The nanobody in this study covered a stretch of β-strands and the neighbouring helices on a PqqD family protein from Deinococcus, a surface of nonpolar side chains and exposed backbone with a few charged residues.

Target sequence: MNQKYEVNPDVLVTDLDDELALLDPHTSRMYTLNAVGRAIWQALRVGGKREDQLVQVVTQEFDVAASQAQADIRTLLGDLDREGLVRRV

Starting nanobody: QVQLVESGGGLVQAGGSLRLSCAASRRGGRIIAMAWFRQAPGKEREFVAKISLPFNLTTYGDSVKGRFTISRDNAEYLVYLQMDSLKPEDTAVYYCAAQILGGGVLSPIDEYYWGQGTQVTVSS

Predicted complex (target, then binder):
């Protein structure tokens, strides 16, 4: 069963050249996302996405094998969820 | 290799004002926040004020709210701390600090890089 994720709407977001800055207003913690992380975040902002949908986003935009993208996205989604930056839906 | 240079410290009478400045080098990464901390003799370093550069968002320590104002030059990594209604309790070494953009897919931003400090002495 493929889990869907969506961004936490409370997180403040702004562009930082080709990257993103994130601010959690509840914890006051800042985070940055590089170009790959930014692409994933923007896809999640459009609506809830499964891991396989995000693999397609990454492999279409970046020169990376699908198996590597899947591993990286799984790790990233786990980290984002742990930090409260995304929600499972 | 962020380099931070504080200036504007000195001796002032209680009730007076000082303006501190901090200039940060752009070498070693993109600066995304700048802050002021202070340390009085025999005390731990205390948070004073912070500005998040991407969000232009300011926060203050409780002991300085309403008296101190952090601001920035829009075109530079240059921040100011306007200190008004100074009290003898504000006597401390004031440190400028910076946080740097992370390089990872997701990077939590927790570490500060520190300047050398500037002495502020408020006489009664």
């Amino acid at each position: 069963m493929n889990q869907k994720y969506e961004v936490n709407p409370d997180v403040l977001v702004t562009d930082l050249d080709d990257e993103l800055a994130l601010l959690d207003p509840h914890t006051s913690r800042m985070y940055t996302l590089n170009a790959v992380g930014r692409a994933i975040w923007q896809a999640l902002r459009v609506g809830g996405k499964r891991e396989d949908q995000l693999v397609q986003v990454v492999t279409q935009e970046f020169d990376v094998a699908a198996s590597q993208a899947q591993a990286d996205i799984r790790t990233l989604l786990g980290d984002l969820d742990r930090e409260g930056l995304v929600r499972r839906v | 290799q962020v380099q931070l240079v504080e200036s504007g410290g000195g001796l002032v009478q209680a009730g007076g004002s000082l303006r501190l400045s901090c200039a940060a080098s752009r070498r070693g990464g993109r600066i995304i926040a700048m802050a002021w901390f202070r340390q009085a003799p025999g005390k731990e370093r205390e948070f004073v004020a912070k500005i998040s550069l991407p969000f232009n968002l300011t926060t203050y320590g409780d002991s300085v709210k309403g008296r101190f104002t952090i601001s920035r030059d829009n075109a530079e990594y240059l921040v100011y701390l306007q200190m008004d209604s100074l009290k003898p309790e504000d006597t401390a070494v004031y440190y400028c600090a910076a946080q740097i953009l992370g390089g990872g897919v997701l990077s939590p931003i927790d570490e500060y890089y520190w300047g050398q400090g500037t002495q502020v002495t408020v006489s009664s």

All structures and binding effects described here came from computation, not from experiment. Residues are numbered sequentially along each chain, without an antibody numbering scheme, and belong to the nanobody unless marked as the target's.

At the start, CDR3 ran alongside a target strand, pairing its backbone with target M30, T32 and N34, while D110 formed a salt bridge with target R29. CDR2 laid P54 and F55 against the face of the strands, and CDR1 added contacts through R30 and I32. Each step applied one or two substitutions to the working design, the best one found up to that point, and was judged against it.

The first step was I32M/V105S. In CDR1, I32 had rested on target M30, while V105 in CDR3 had lain against target N34 and L76. The pair made a far poorer predicted binder and was dropped. M32 touched target L16 instead, and S105 kept only its backbone hydrogen bond to target N34. A polar serine may suit the surface around target L76 poorly, though the methionine could share the blame.

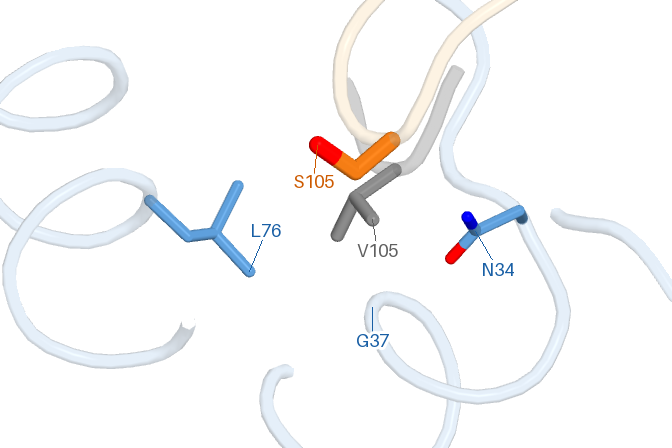
V105S beside target N34, G37 and L76, with the old side chain in gray, the new one in orange and target residues in blue. Here and below, any dashes link polar atoms that lie close in one sampled model; the description keeps to bonds found in a majority of the models.

Next came L57F/I109G. L57 in CDR2 had only grazed target L23, whereas I109 in CDR3 had covered target M30, Y31 and T32. This variant underperformed badly in silico. F57 reached target L23 and P25, but G109 retained just the backbone bond to target M30. Stripping away the isoleucine side chain probably cost more than the new ring could return.

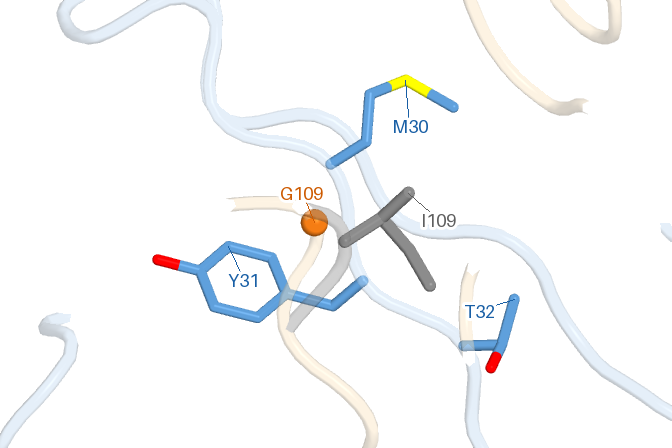
I109G with target M30, Y31 and T32.

G103E/V105L changed two CDR3 residues near target N34, which G103 had brushed and V105 had contacted along with target L76. The result was a better predicted binder and became the working design. E103 made a backbone hydrogen bond to target N34, and L105 kept its own while spreading over target V36, D72 and L76. The longer leucine plausibly fitted the helices more closely, but neither substitution was tested alone.

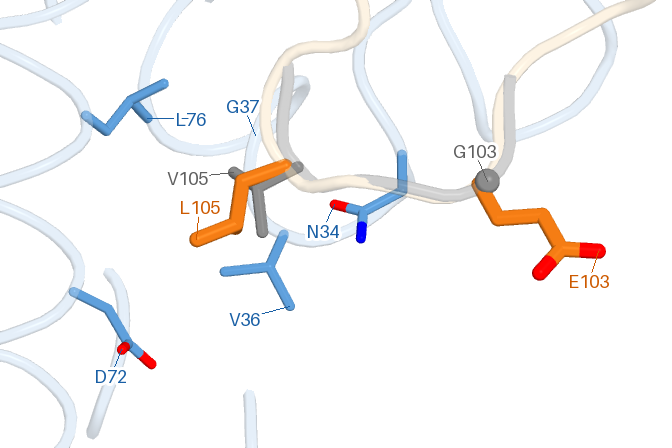
G103E/V105L among target N34, V36, D72 and L76.

In CDR1, R30K replaced an arginine that had leaned on target L16 and formed a salt bridge with target D17. Predicted binding was about the same, so arginine stayed. Lysine preserved the salt bridge and lost the contact with target L16, while L101 picked up target E19. Either positive side chain seemed adequate here.

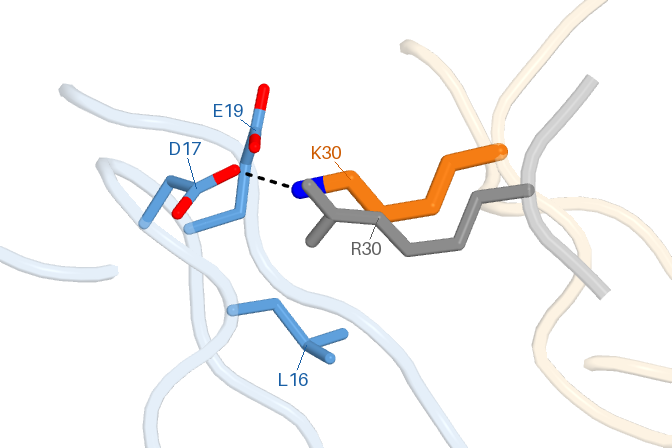
R30K near target L16, D17 and E19.

G102S/G104L gave side chains to two CDR3 glycines, whose backbones had hydrogen-bonded to target T32 and N34, respectively. The variant fell far below the working design in silico. It could not be placed reliably on the target, so no contacts explain the loss. Added bulk may have crowded the loop or altered its shape, at either position or both.

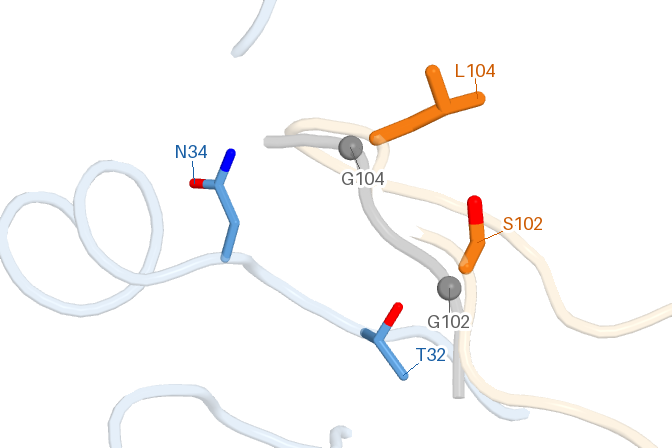
G102S/G104L with target T32 and N34.

The following step, S52I, enlarged a CDR2 serine that had scarcely reached target M30. It made little difference to predicted binding and was not kept. I52 settled against target L23 and M30, but F55 lost target M30, and R30 gave up target L16 while gaining a salt bridge to target E19. The gains and losses apparently cancelled.

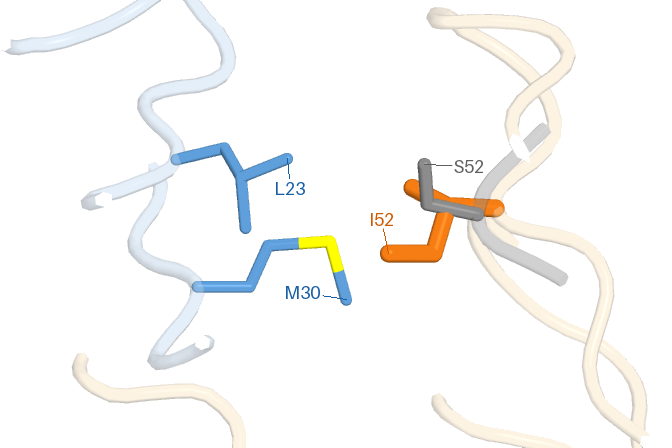
S52I beside target L23 and M30.

F55W/L105I altered both CDR2 and CDR3. F55 had nestled among target L12, V13, T14, A21, L22, L23 and M30, and L105 had lain on target V36, D72 and L76. Together the substitutions gave a poorer predicted binder. W55 lost target M30, the adjacent P54 shifted from target L16 and A21 to target T14, and I105 traded target V36 for target N34. The larger ring may have displaced its neighbour, or the differently branched isoleucine may have fitted less well.

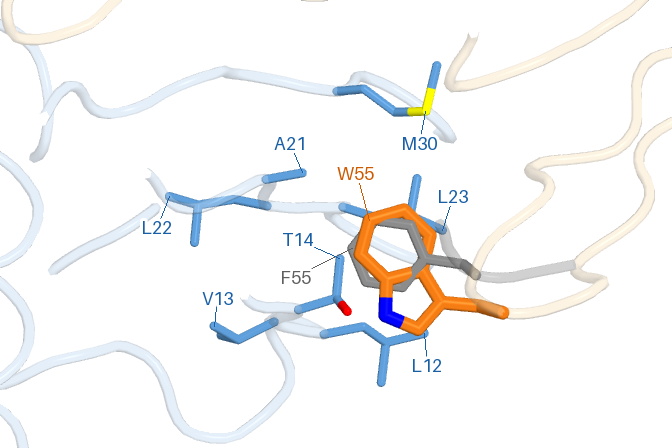
F55W among target L12, V13, T14, A21, L22, L23 and M30.

I109E put a negative charge where isoleucine had lain across target M30, Y31 and T32. In silico, it underperformed by a wide margin. The nanobody adopted a different pose, with E109 forming a salt bridge to target R82. A carboxylate was probably ill suited to the original, largely nonpolar seat. An attractive new contact can mislead when the whole binder has moved to make it.

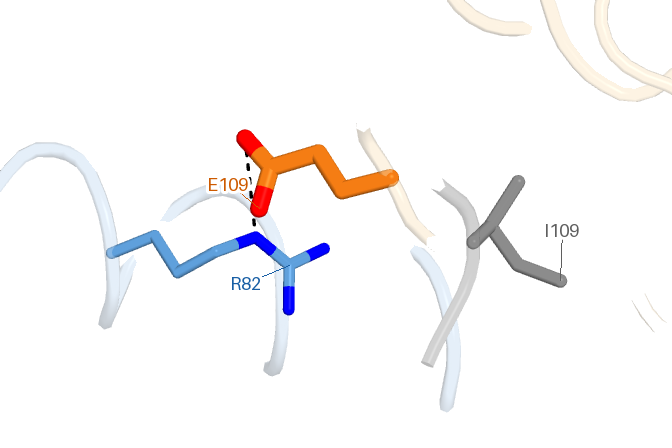
I109E with target R82, the old binder laid onto the new pose.

L57W exchanged a CDR2 leucine that, in the working design, had rested on target L23. This variant outperformed its parent in silico and was carried forward. Tryptophan covered target L12, L23 and P25 and hydrogen-bonded to target S28, while P54 gained target M30. An indole offers both a broad nonpolar face and a hydrogen-bond donor, which likely suited this greasy patch with a serine at its edge.

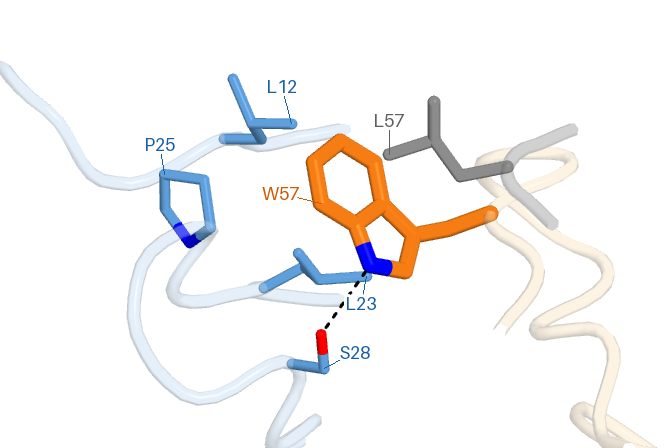
L57W with target L12, L23, P25 and S28.

S107Q lengthened a CDR3 residue whose backbone had paired with that of target T32. It yielded a much poorer predicted binder. The pairing survived, but G102 and E103 lost their hydrogen bonds to target T32 and N34, and L106 slipped off target L85. The small serine may help the loop hold its shape, which would explain why the damage appeared at other positions.

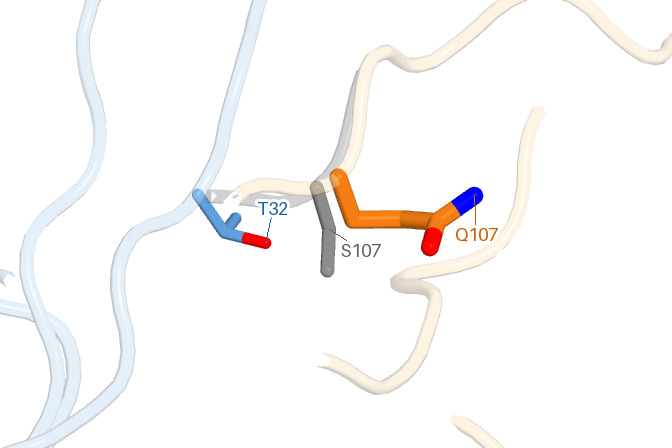
S107Q beside target T32.

With G104N, a polar side chain was added to the glycine that had been hydrogen-bonded to target N34. The variant came out about level in silico, and glycine was retained. N104 preserved the bond between the two backbones, although a further bond to target N34 disappeared. Glycine therefore did not appear strictly necessary at this position.

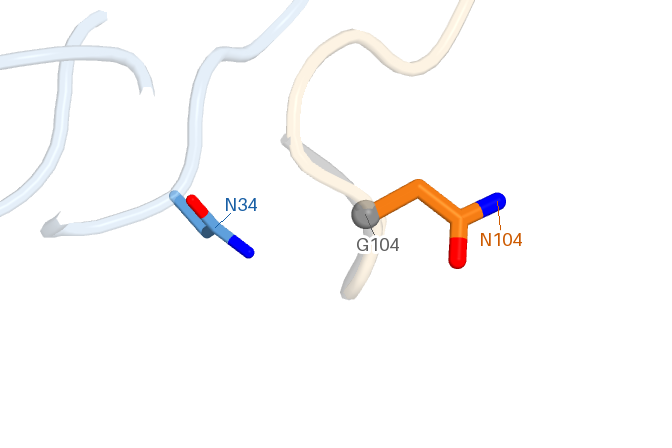
G104N beside target N34.

G104L/S107Q combined two earlier substitutions, at residues whose backbones had paired with target N34 and T32. Predicted binding was far poorer, and no dependable pose emerged from which to read contacts. S107Q had been costly by itself, so the leucine's share was unclear, although both variants carrying G104L lacked a well-defined placement.

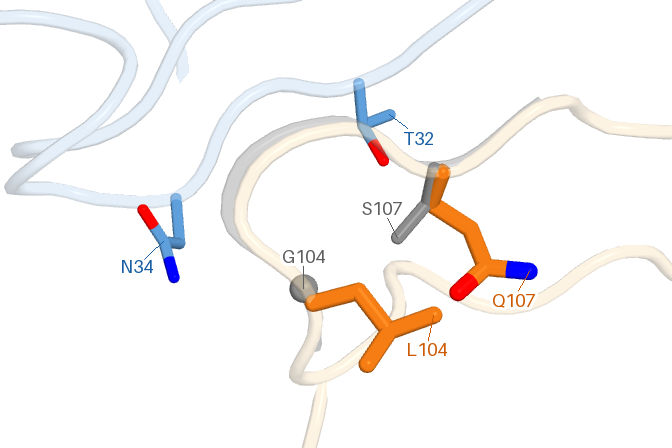
G104L/S107Q with target T32 and N34.

Then came G102T/L106Q. The backbone of G102 had bonded to target T32, and L106 had sat between strand and helix, among target Y31, L33, D79, L80 and L85. The pair heavily underperformed in silico. T102 made no lasting contact, Q106 kept only target D79, and both E103 and L105 lost their bonds to target N34. A polar amide in a mostly hydrophobic pocket was a likely cause, though threonine may also have distorted the loop.

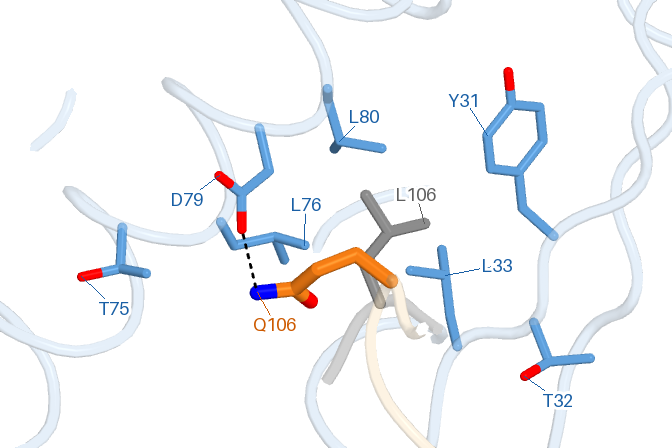
L106Q among target Y31, L33, L76, D79 and L80.

W57M replaced the ring that had spanned target L12, L23 and P25 and bonded to target S28. The methionine version was a poorer predicted binder. Like the original leucine, it touched only target L23, and P54 lost target M30. This suggested that nonpolar character alone was not enough, and that the indole's breadth or its hydrogen bond mattered.

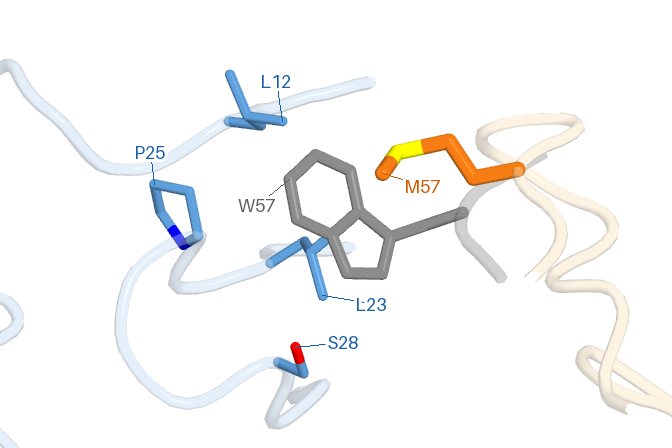
W57M with target L12, L23, P25 and S28.

P54H/L105Y introduced two aromatic rings. In the working design, P54 had contacted target L16, A21 and M30, and L105 target V36 and D72. A far poorer predicted binder resulted. Y105 kept those contacts, adding target L76 and a hydrogen bond to target D72. H54 lay on target T14 and L16, however, and positions 52, 54 and 55 all lost target M30. Disturbed CDR2 packing was a plausible cause, though a cost from the bulky tyrosine could not be excluded.

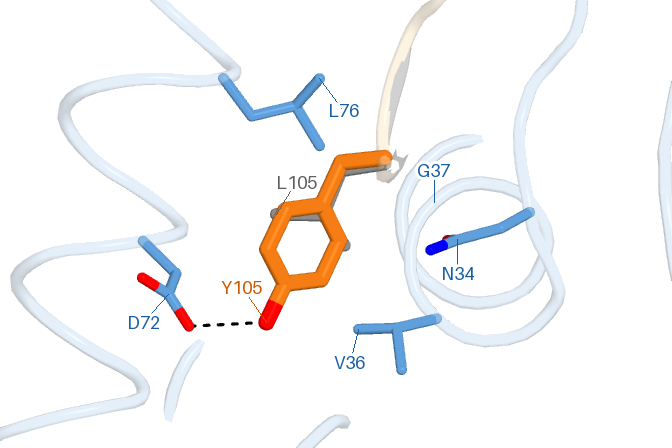
L105Y among target N34, V36, D72 and L76.

L101F/L105A enlarged one CDR3 leucine, which had rested on target T32, and shrank another, which had lain on target V36 and D72. Predicted binding hardly moved, and the working design stood. F101 added target L16, while A105 touched only target L76 and lost the backbone bond to target N34. The effects may have offset each other, or both may have been small.

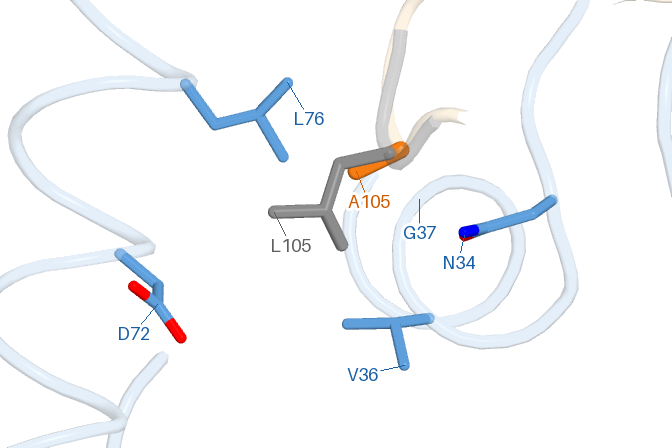
L105A among target N34, V36, D72 and L76.

I32V/L101A trimmed the side chains that had touched target M30 and T32, respectively. This combination outperformed the working design in silico and took its place. V32 and A101 kept the same partners, so the contacts did not explain the gain. Smaller side chains may have fitted with less strain, but neither substitution could be credited separately.

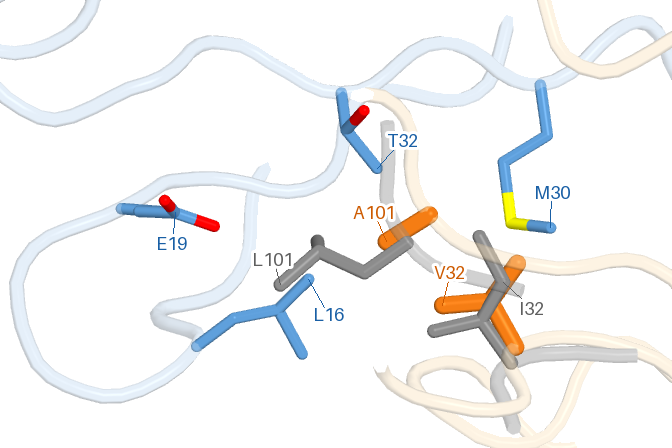
I32V/L101A near target L16, E19, M30 and T32.

The best design overall carried I32V/L57W/L101A/G103E/V105L. It was a far better predicted binder than the starting nanobody, with a confidently modelled interface.

Final nanobody: QVQLVESGGGLVQAGGSLRLSCAASRRGGRIVAMAWFRQAPGKEREFVAKISLPFNWTTYGDSVKGRFTISRDNAEYLVYLQMDSLKPEDTAVYYCAAQIAGEGLLSPIDEYYWGQGTQVTVSS

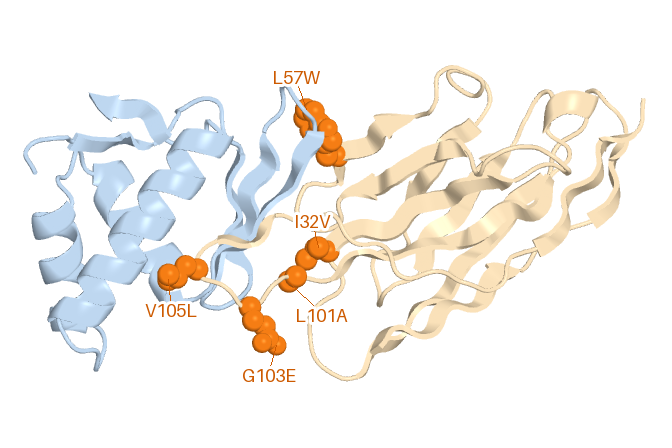
The whole final complex, with the target in pale blue, the nanobody in pale orange and the side chains that differ from the start as orange spheres.

For this target, the predictions favored a CDR3 that paired its backbone with target M30, T32 and N34, anchored by nonpolar side chains: L106 in the pocket between strand and helix, and I109 across the strand. They favored a small serine at 107 and accepted glycine or asparagine at 104. At 105, leucine accompanied by E103 was preferred, although alanine was tolerated alongside F101. The compact V32 and A101 did well as a pair, and either arginine or lysine at 30 served opposite target D17.

On the face of the strands, the predictions favored a hydrophobic CDR2 cluster of P54, F55 and W57. The clearest single gain was tryptophan at 57, broad enough to cover target L12, L23 and P25 while bonding to target S28.

The predictions argued most directly against glutamate at 109, glutamine at 107 and methionine in place of W57. With less certainty, because these came in pairs, they also disfavored side chains at 102, leucine at 104, polar residues at 105 or 106, glycine at 109, and larger rings at 54 or 55. Extra contacts offered little predicted benefit when they came at the expense of the CDR3 backbone bonds or the packing around target M30.